User: My target is bacterial glucose 1-dehydrogenase: MRLSNKVAIITGAGAGIGRATALRFAEEGASLLLTDINDAEIQSAAAEAAALGAPVATVTGDISDEAIARKISETALAHFGKIDILVNNAANFTTASVEDATVEQWRKVLDINVIGTALVAKHAIPSLKASGKGAIVNVSSTSAIMAQHNFATYNTSKGAILSMTICTALDLAPFNVRVNSICPGCVYTSATEREWTRMGLTKEEWTALAAEEHMLKRVGEAREIANAILFFASDEASFITGAHLMVDGGRVAK

My starting minibinder is: LTPEEIRRFKEVRYMFQASREGAQVEASEEDKVEFSDEYVAMLRQMASALRNGDEAFRQAVFG

Structure prediction before any mutation:
């Protein structure tokens, strides 16, 4: 088991990539602090991870609230006595061009994706330093280094995560805490399923369109992203810090 | 396809790709954008062309 005796915090763990990561970490022997803004989803994710044998605790709340960011670490410490891994996956999807974006849209996306990520890390860092083999994995996106029409707000926030990764890796290296990013491409989630359903497209029609943009000519599964997160979080990645990895079926390089 | 038709399909392609890149996190209610009948019809046309192996279409719109 690749995460035996490890305690991991996973934000945005109620659905999608975060939930797949929680289940993948449970399979590998981790104890989990799962957090999400949606209580019903996080309790469901926690039950599923517990069924795989993981010790699990939850915190429901918005990571842009520093009291919640602090509670996440305090709860993990209260239940498990340490923190070895932080997976920053929670994000808000607010999109607008520079010309059209309101200050409110900017603040919403930056408050969650950038400030919330930083606040969760801030309060976990003392424990990550104490681990002796701490790891942070930040979920960014191909949007951090690609452009899409009307996506300046979201893409700026994901680019900021790459910069934060490098700076935090430098600052924490003396304590053997590694800090890396994962940049997912297009992935099957409940969000993409709601999208094709709203459009009236079949899964096959939607998949044909999405897959074409990738060298591998398919959409990724959430578990495939979770596998990359697991690698960066594990001691197998002991010489990897300050890096970002495209987990995108070749989308960016195409 | 005419050059104008190719440009229109490329616009629809870019709009479609933009909506997919962000779908990695929690479901949110704030995305209430209605999809026009023309946009959806063009997406179906593109999907059909790709699934049927229409290489000329693929090169013109996706190449």
């Amino acid at each position: 088991m690749r995460l035996s005796n490890k305690v991991a915090i996973i934000t945005g763990a109620g659905a999608g990539i975060g939930r797949a990561t929680a289940l993948r970490f449970a399979e590998e022997g981790a104890s989990l602090l799962l957090t999400d803004i949606n209580d019903a989803e996080i309790q469901s994710a926690a039950a599923e991870a517990a069924a795989l044998g993981a010790p699990v605790a939850t915190v429901t709340g918005d990571i842009s609230d520093e009291a919640i960011a602090r509670k996440i670490s305090e709860t993990a410490l209260a239940h498990f006595g340490k923190i070895d891994i932080l997976v920053n996956n929670a994000a808000n999807f607010t999109t607008a061009s520079v010309e059209d974006a309101t200050v409110e849209q900017w603040r919403k996306v930056l408050d969650i994706n950038v400030i919330g990520t930083a606040l969760v890390a801030k309060h976990a860092i003392p424990s990550l330093k104490a681990s002796g083999k701490g790891a942070i994995v930040n979920v960014s996106s191909t949007s951090a280094i690609m452009a899409q029409h009307n996506f300046a707000t979201y893409n700026t926030s994901k680019g900021a995560i790459l910069s934060m990764t490098i700076c935090t890796a430098l600052d924490l290296a003396p304590f053997n805490v590694r800090v890396n990013s994962i940049c997912p491409g297009c992935v099957y989630t409940s969000a993409t399923e709601r999208e094709w359903t709203r459009m009236g497209l079949t899964k096959e029609e939607w998949t044909a369109l999405a897959a074409e943009e990738h060298m591998l000519k398919r959409v990724g599964e959430a578990r495939e992203i979770a596998n990359a997160i697991l690698f960066f979080a594990s001691d197998e990645a002991s010489f990897i810090t300050g890096a970002h990895l495209m987990v995108d079926g070749g989308r960016v390089a195409k | 396809l005419t050059p104008e038709e190719i440009r229109r399909f490329k616009e629809v392609r870019y709009m479609f790709q933009a909506s997919r890149e962000g779908a990695q996190v929690e479901a949110s209610e704030e995305d209430k954008v209605e999809f026009s009948d023309e946009y959806v019809a063009m997406l179906r046309q593109m999907a059909s062309a790709l699934r049927n192996g229409d290489e000329a279409f693929r090169q013109a719109v996706f190449g």

How does it sit?

Model: All structures and outcomes here come from computation, not from binding experiments. On the binder's first helix, Phe16 rests against target Met199, Trp206, Leu209 and Ala210, while Arg13 and Arg20 pair with target glutamates. The second and third helices lie along target residues Glu204 to Glu212. This design is our template, the running best on which each candidate is built. Residues numbered up to 63 are the binder's unless marked otherwise; higher ones are the target's.

User: What does Arg44 to Met do?

Model: Arg44, on the second helix, forms a salt bridge with Glu205 and a hydrogen bond to the Gly200 backbone. The candidate is far less likely to bind, by the model. No reliable pose emerges, plausibly because methionine can make neither link.

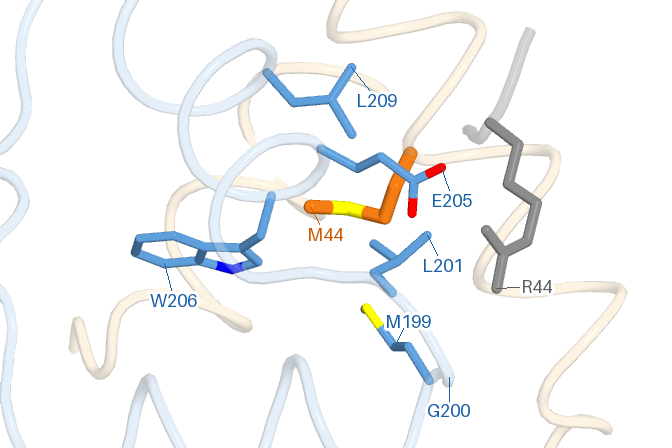
Arg44 to Met on the earlier pose near Gly200 and Glu205, with the old side chain gray, the new orange and target residues blue. Only one of the repeated predictions is pictured each time, with dashes for its possible hydrogen bonds; the discussion ignores those that don't recur across predictions.

User: And Leu43 to Gly?

Model: Leu43 leans on Leu209. This substitution is expected to reduce affinity. The binder's placement becomes uncertain; glycine removes a hydrophobic contact and may loosen the helix.

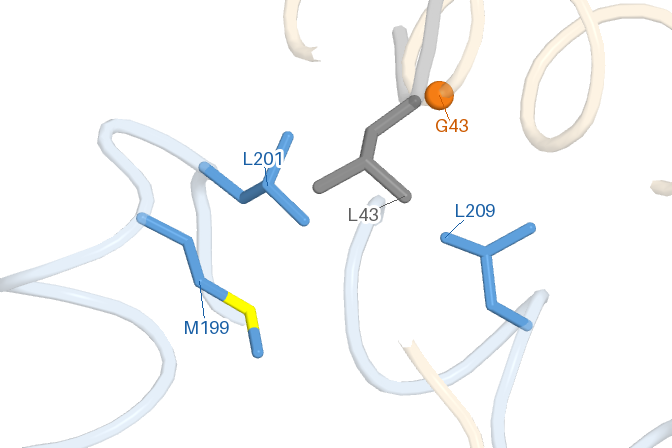
Leu43 to Gly beside Met199, Leu201 and Leu209.

User: What about Arg44 to Glu?

Model: Reversing the charge that pairs with Glu205 gives a poorer predicted binder. The two acids sit close, the pose shifts, and Arg20 replaces Arg13 as Glu213's partner. Both replacements at position 44 suggest that arginine's polar links matter.

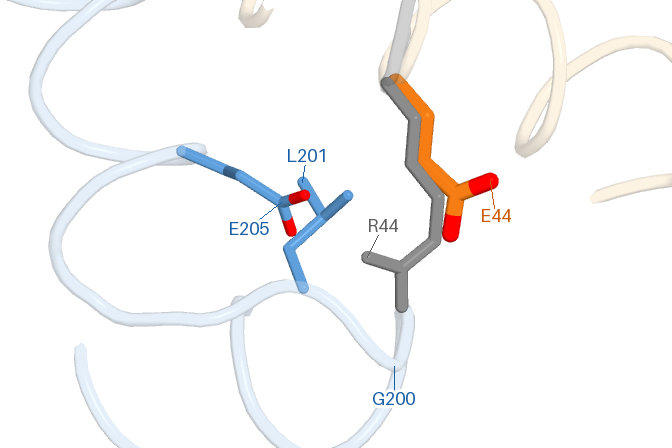
Arg44 to Glu beside Gly200, Leu201 and Glu205.

User: Glu26 to Phe, in the loop?

Model: Glu26 has no consistent partner. The change is predicted to destabilize the complex. Phe26 reaches Phe93 and the binder moves, but the contacts do not explain the loss.

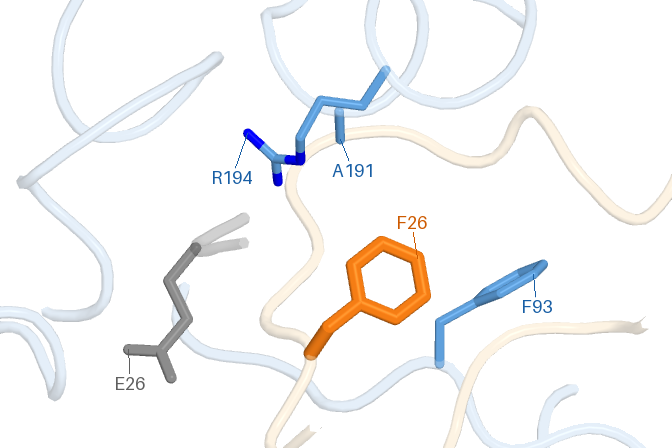
Glu26 to Phe near Phe93, Ala191 and Arg194.

User: How about Ser19 to Asp, Ala23 to Ser and Val33 to Phe?

Model: On the first helix, Ser19 grazes Phe93, Phe151 and Glu195, and Ala23 has no regular contact; the loop's Val33 brushes Arg198. Predicted binding is about unchanged, so the template stays. Asp19 and Ser23 make only marginal contacts, and Phe33 hydrogen-bonds to Arg198 through its backbone.

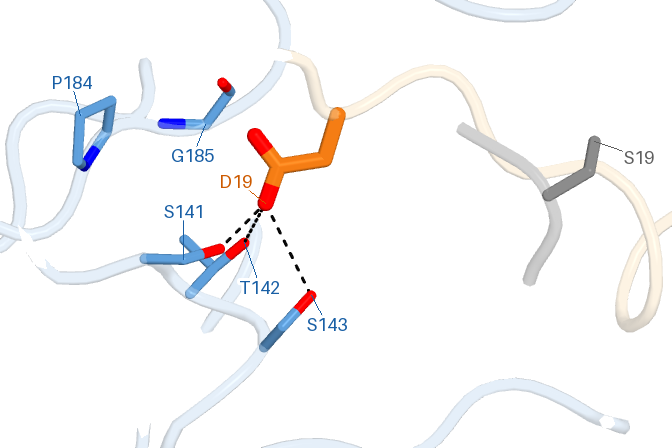
Ser19 to Asp, shown with Ser141, Thr142 and Ser143.

User: Gln24 to Tyr, Val40 to Ile and Leu50 to Val?

Model: Gln24 skims Asn89. On the second helix, Val40 skims Met199 and Leu201, and Leu50 covers Ala208, Leu209 and Glu212. This is a poorer predicted binder. Tyr24 meets Ala91 and Ile40 meets Met199, but the shorter Val50 loses Leu209. That may be the cost, though no substitution is isolated.

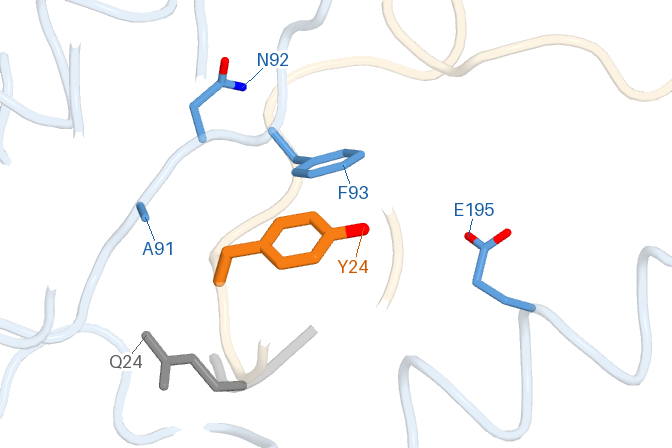
Gln24 to Tyr near Ala91, Asn92 and Phe93.

User: Arg13 to Asn, Ala47 to Ile and Phe62 to Tyr?

Model: Arg13 pairs with Glu213, Ala47 sits against Glu205 and Leu209, and Phe62 rests on Glu212. Together the substitutions are expected to reduce affinity. The pose is unreliable, so a lost salt bridge or crowding at position 47 can only be guessed at.

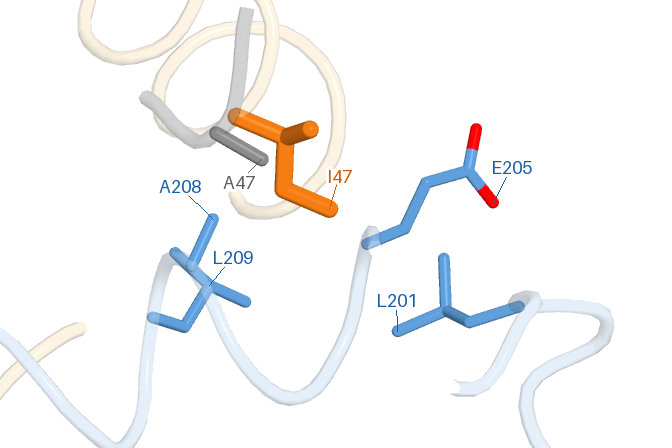
Ala47 to Ile beside Glu205, Ala208 and Leu209.

User: What happens with Arg20 to Met?

Model: Arg20 lies against Cys186 and forms a salt bridge with Glu195. The substitution is expected to enhance affinity, and this candidate becomes the template. In a shifted pose, Met20 nestles among Cys186, Ala210, Glu213 and Arg251, while Gln17 hydrogen-bonds to Glu213 and Ser19 to Glu195. A flexible, uncharged chain probably suits this partly hydrophobic spot beside a target arginine.

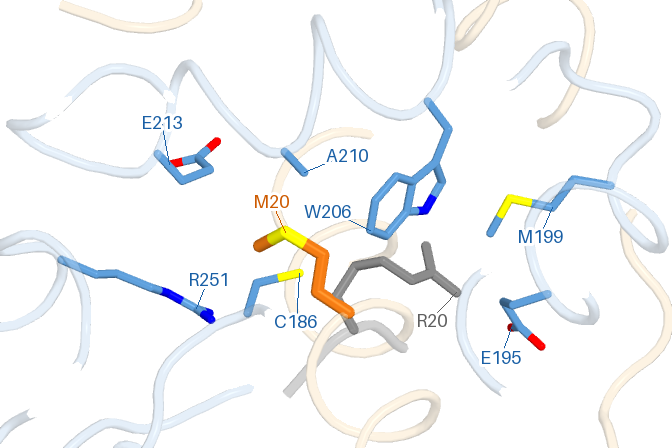
Arg20 to Met among Cys186, Glu195, Ala210, Glu213 and Arg251.

User: Gln24 to Asn?

Model: Gln24, ending the first helix, now contacts Cys186 and hydrogen-bonds to the Val187 backbone. Expected affinity holds level, and the template keeps glutamine. Asn24 bonds to the backbones of Gly185 and Val187, so either amide seems to serve.

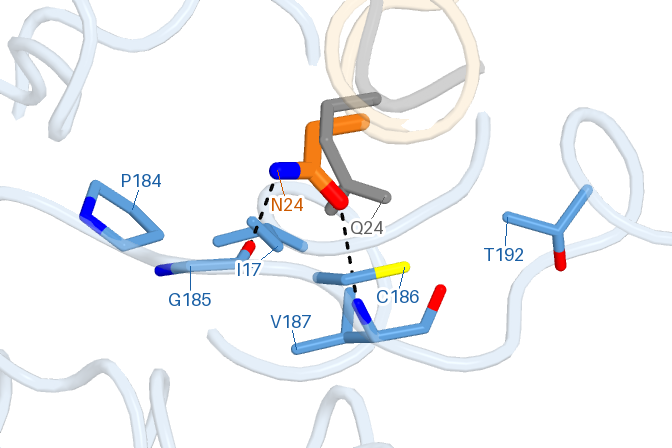
Gln24 to Asn near Gly185, Cys186 and Val187.

User: And Phe62 to Arg?

Model: Phe62, on the third helix, lies across Glu212 and Glu213. By the model, this candidate is less likely to bind. Arg62 finds no lasting partner despite the nearby acids, suggesting that the ring's packing is worth more here than a complementary charge.

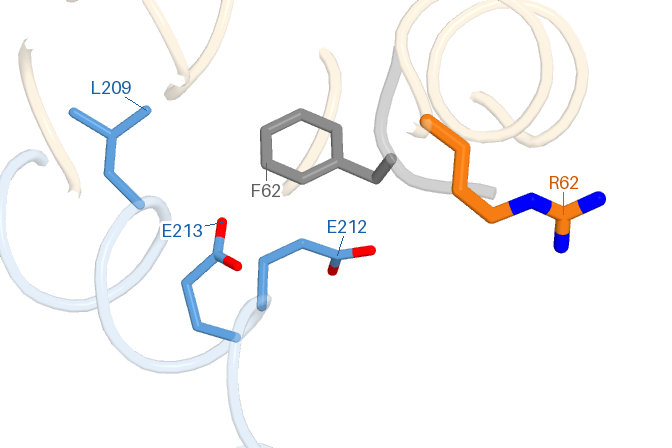
Phe62 to Arg beside Leu209, Glu212 and Glu213.

User: What about Glu26 to Gln, Glu34 to Gln and Phe35 to Gln?

Model: Both loop glutamates make only glancing contacts, whereas Phe35 presses on Arg198 and Met199. The set is predicted to destabilize the complex. Gln26 hydrogen-bonds to target Glu41, Gln34 has no regular partner, and Gln35 merely brushes Arg198. Losing the aromatic packing is one possible cause.

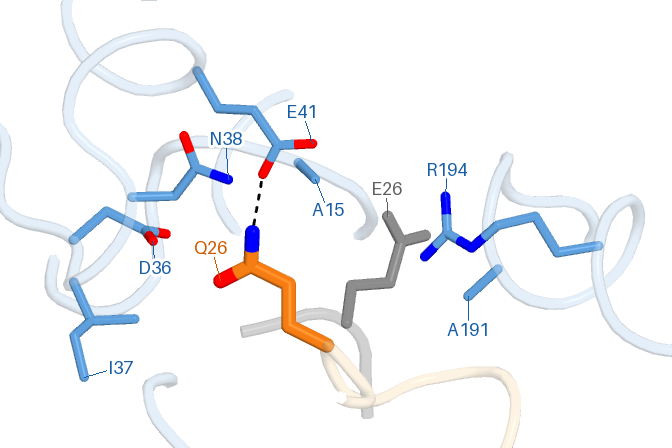
Glu26 to Gln near target Glu41, Ala191 and Arg194.

User: Glu21 to Gln?

Model: From the first helix, Glu21 hydrogen-bonds to Ser143 and leans on Phe151. The model sees little difference, so the template stands. Gln21 adds bonds to Ser141, Thr142 and Arg251, showing that extra hydrogen bonds need not improve predicted binding.

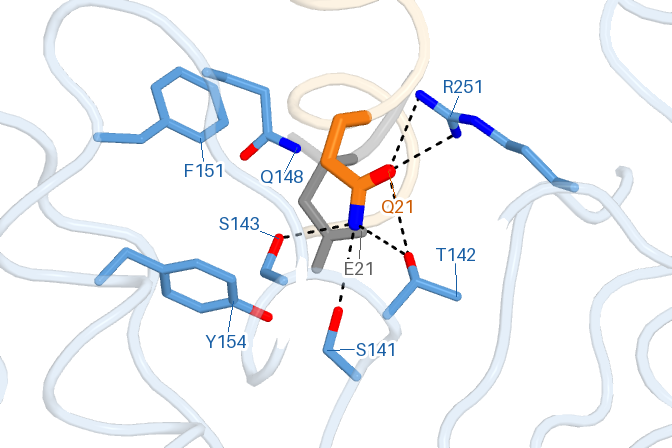
Glu21 to Gln among Ser141, Thr142, Ser143, Phe151 and Arg251.

User: Phe16 to Met, Gln17 to Tyr and Ser28 to Ile?

Model: Phe16 fills the hydrophobic patch around Trp206, Gln17 bonds to Glu213, and the loop's Ser28 has no consistent contact. The result is a far poorer predicted binder. Met16 loses Met199 and Ala210, Tyr17 trades Glu213 for Arg251, and Ile28 grazes Asn92. An underfilled patch and the lost hydrogen bond could both contribute.

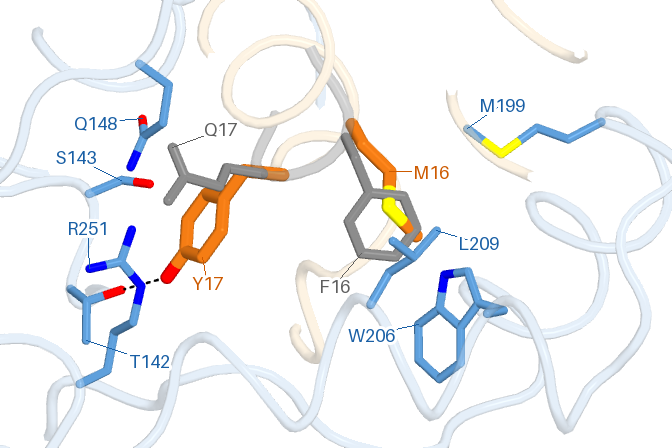
Phe16 to Met and Gln17 to Tyr near Met199, Trp206, Leu209 and Arg251.

User: Gly22 to Ala?

Model: Gly22, in the first helix, scarcely reaches Phe93. Alanine is predicted to stabilize the complex and joins the template. Its methyl group rests on Phe93, while Asp31 gains contact with that ring and a salt bridge to Lys108. Alanine probably fills a small gap and may also steady the helix.

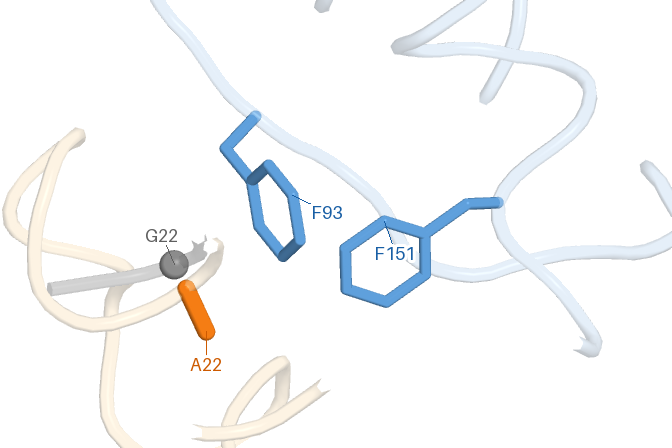
Gly22 to Ala beside Phe93 and Phe151.

User: Glu26 to Arg, Arg58 to Lys and Phe62 to Ile?

Model: Glu26 now touches Ala191 and pairs with Arg194, Arg58 lies along Glu212 in a salt bridge, and Phe62 covers Glu212 and Glu213. The combination is expected to reduce affinity sharply. Arg26 turns to target Asp36 and Glu41, Lys58 keeps the bridge but nears the like-charged Lys217, and Ile62 loses Glu213. Thinner packing and repulsion may outweigh the new pairings.

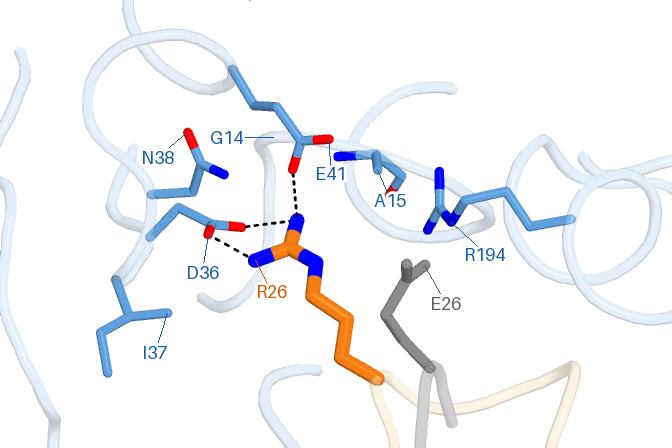
Glu26 to Arg near target Asp36, Glu41 and Arg194.

User: Phe16 to Tyr, Glu29 to Met and Asp31 to Tyr?

Model: Phe16 occupies its hydrophobic patch. In the loop, Glu29 brushes Arg198, while Asp31 touches Phe93 and Thr94 and pairs with Lys108. This candidate is much less likely to bind, by the model. Tyr16 hydrogen-bonds to the Trp206 and Ala210 backbones but loses Met199, and Met20 leaves Cys186 and Ala210. Met29 meets target Ile37, and Tyr31 moves to Glu195. The hydroxyl at position 16 may disturb the patch, though the loop substitutions could matter as much.

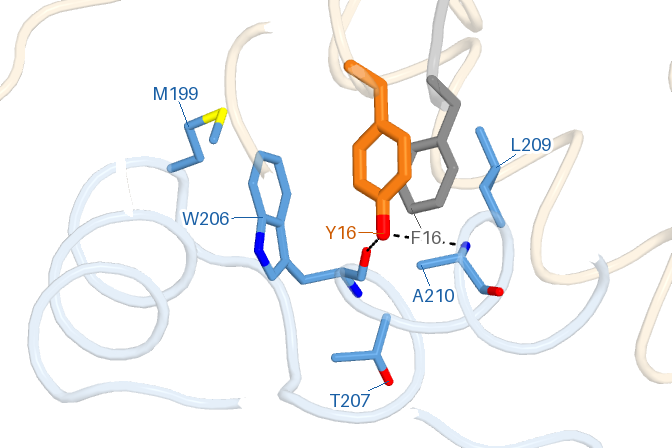
Phe16 to Tyr among Met199, Trp206, Leu209 and Ala210.

User: Gln17 to Arg, Val25 to His and Val40 to Ile?

Model: Gln17 hydrogen-bonds to Glu213, the loop's Val25 contacts Ala91, Asn92, Phe93 and Tyr154, and Val40 skims Met199 and Leu201. This is a better predicted binder, and all three enter the template. Arg17 forms a salt bridge with Glu213 despite nearby Arg251, His25 keeps Phe93 and hydrogen-bonds to Tyr154, and the larger Ile40 settles on Met199. These gains apparently outweigh the loop's lost salt bridges to Lys108, but none can be credited alone.

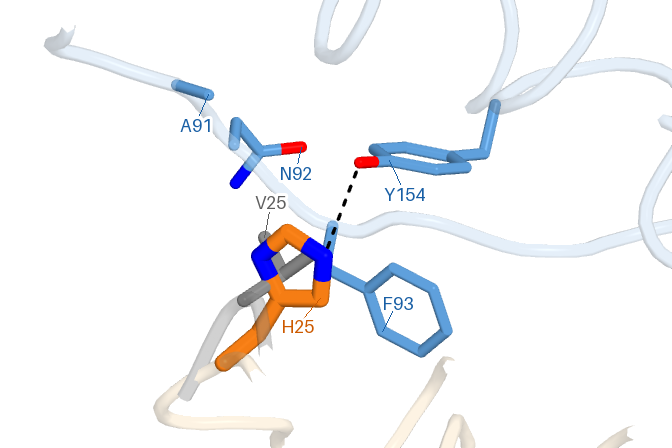
Val25 to His beside Ala91, Asn92, Phe93 and Tyr154.

User: Tyr14 to Arg?

Model: Tyr14, on the first helix, has no regular partner. Predicted affinity is about the same, and tyrosine stays. Arg14 only grazes His149, probably too peripheral a contact to matter.

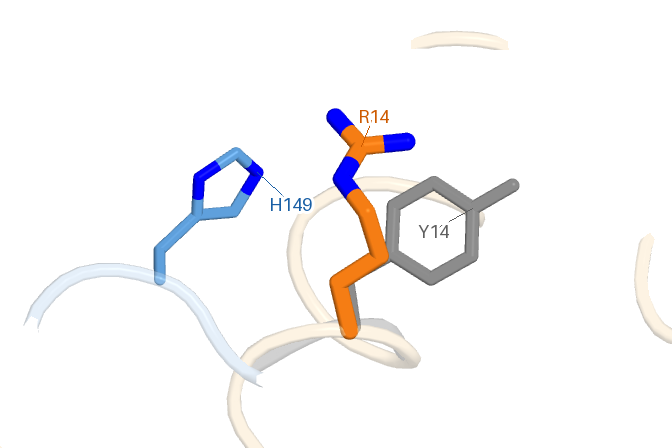
Tyr14 to Arg near His149.

User: Which design is best overall?

Model: The template carrying Arg20 to Met, Gly22 to Ala, Gln17 to Arg, Val25 to His and Val40 to Ile. It is a far better predicted binder than the start, with a confidently modelled interface. Its sequence is: LTPEEIRRFKEVRYMFRASMEAAQHEASEEDKVEFSDEYIAMLRQMASALRNGDEAFRQAVFG

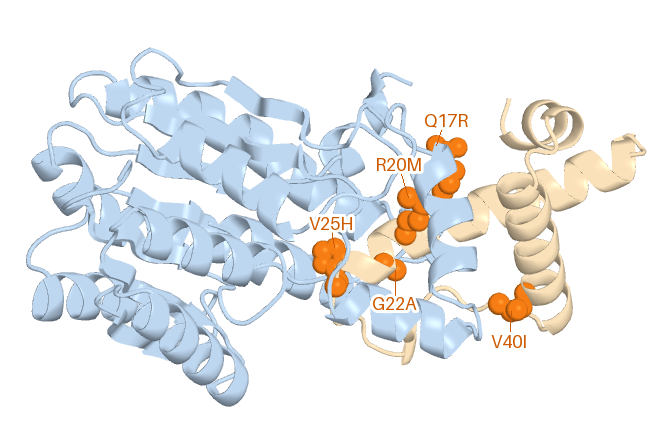
The final complex, with the target pale blue, the binder pale orange and the substituted side chains as orange spheres.

User: What does this target want from a binder?

Model: The predictions favor a hydrophobic center: Phe16 against Trp206, uncharged Met20 beside Cys186, Phe35 and Ile40 on Met199, and Leu43 and Leu50 on Leu209. Around it, they favor arginines at 13, 17, 44 and 58 facing Glu205, Glu212 and Glu213, with an aromatic ring at 62. Near Phe93, alanine is preferred to glycine at 22 and histidine fits at 25, while polar side chains at 21 and 24 supply hydrogen bonds.

They argue against replacing Arg44, stripping Leu43 or putting phenylalanine at 26, and, from combined substitutions only, against altering Phe16. Above all, they discourage giving up close packing simply to add a charge or a hydrogen bond.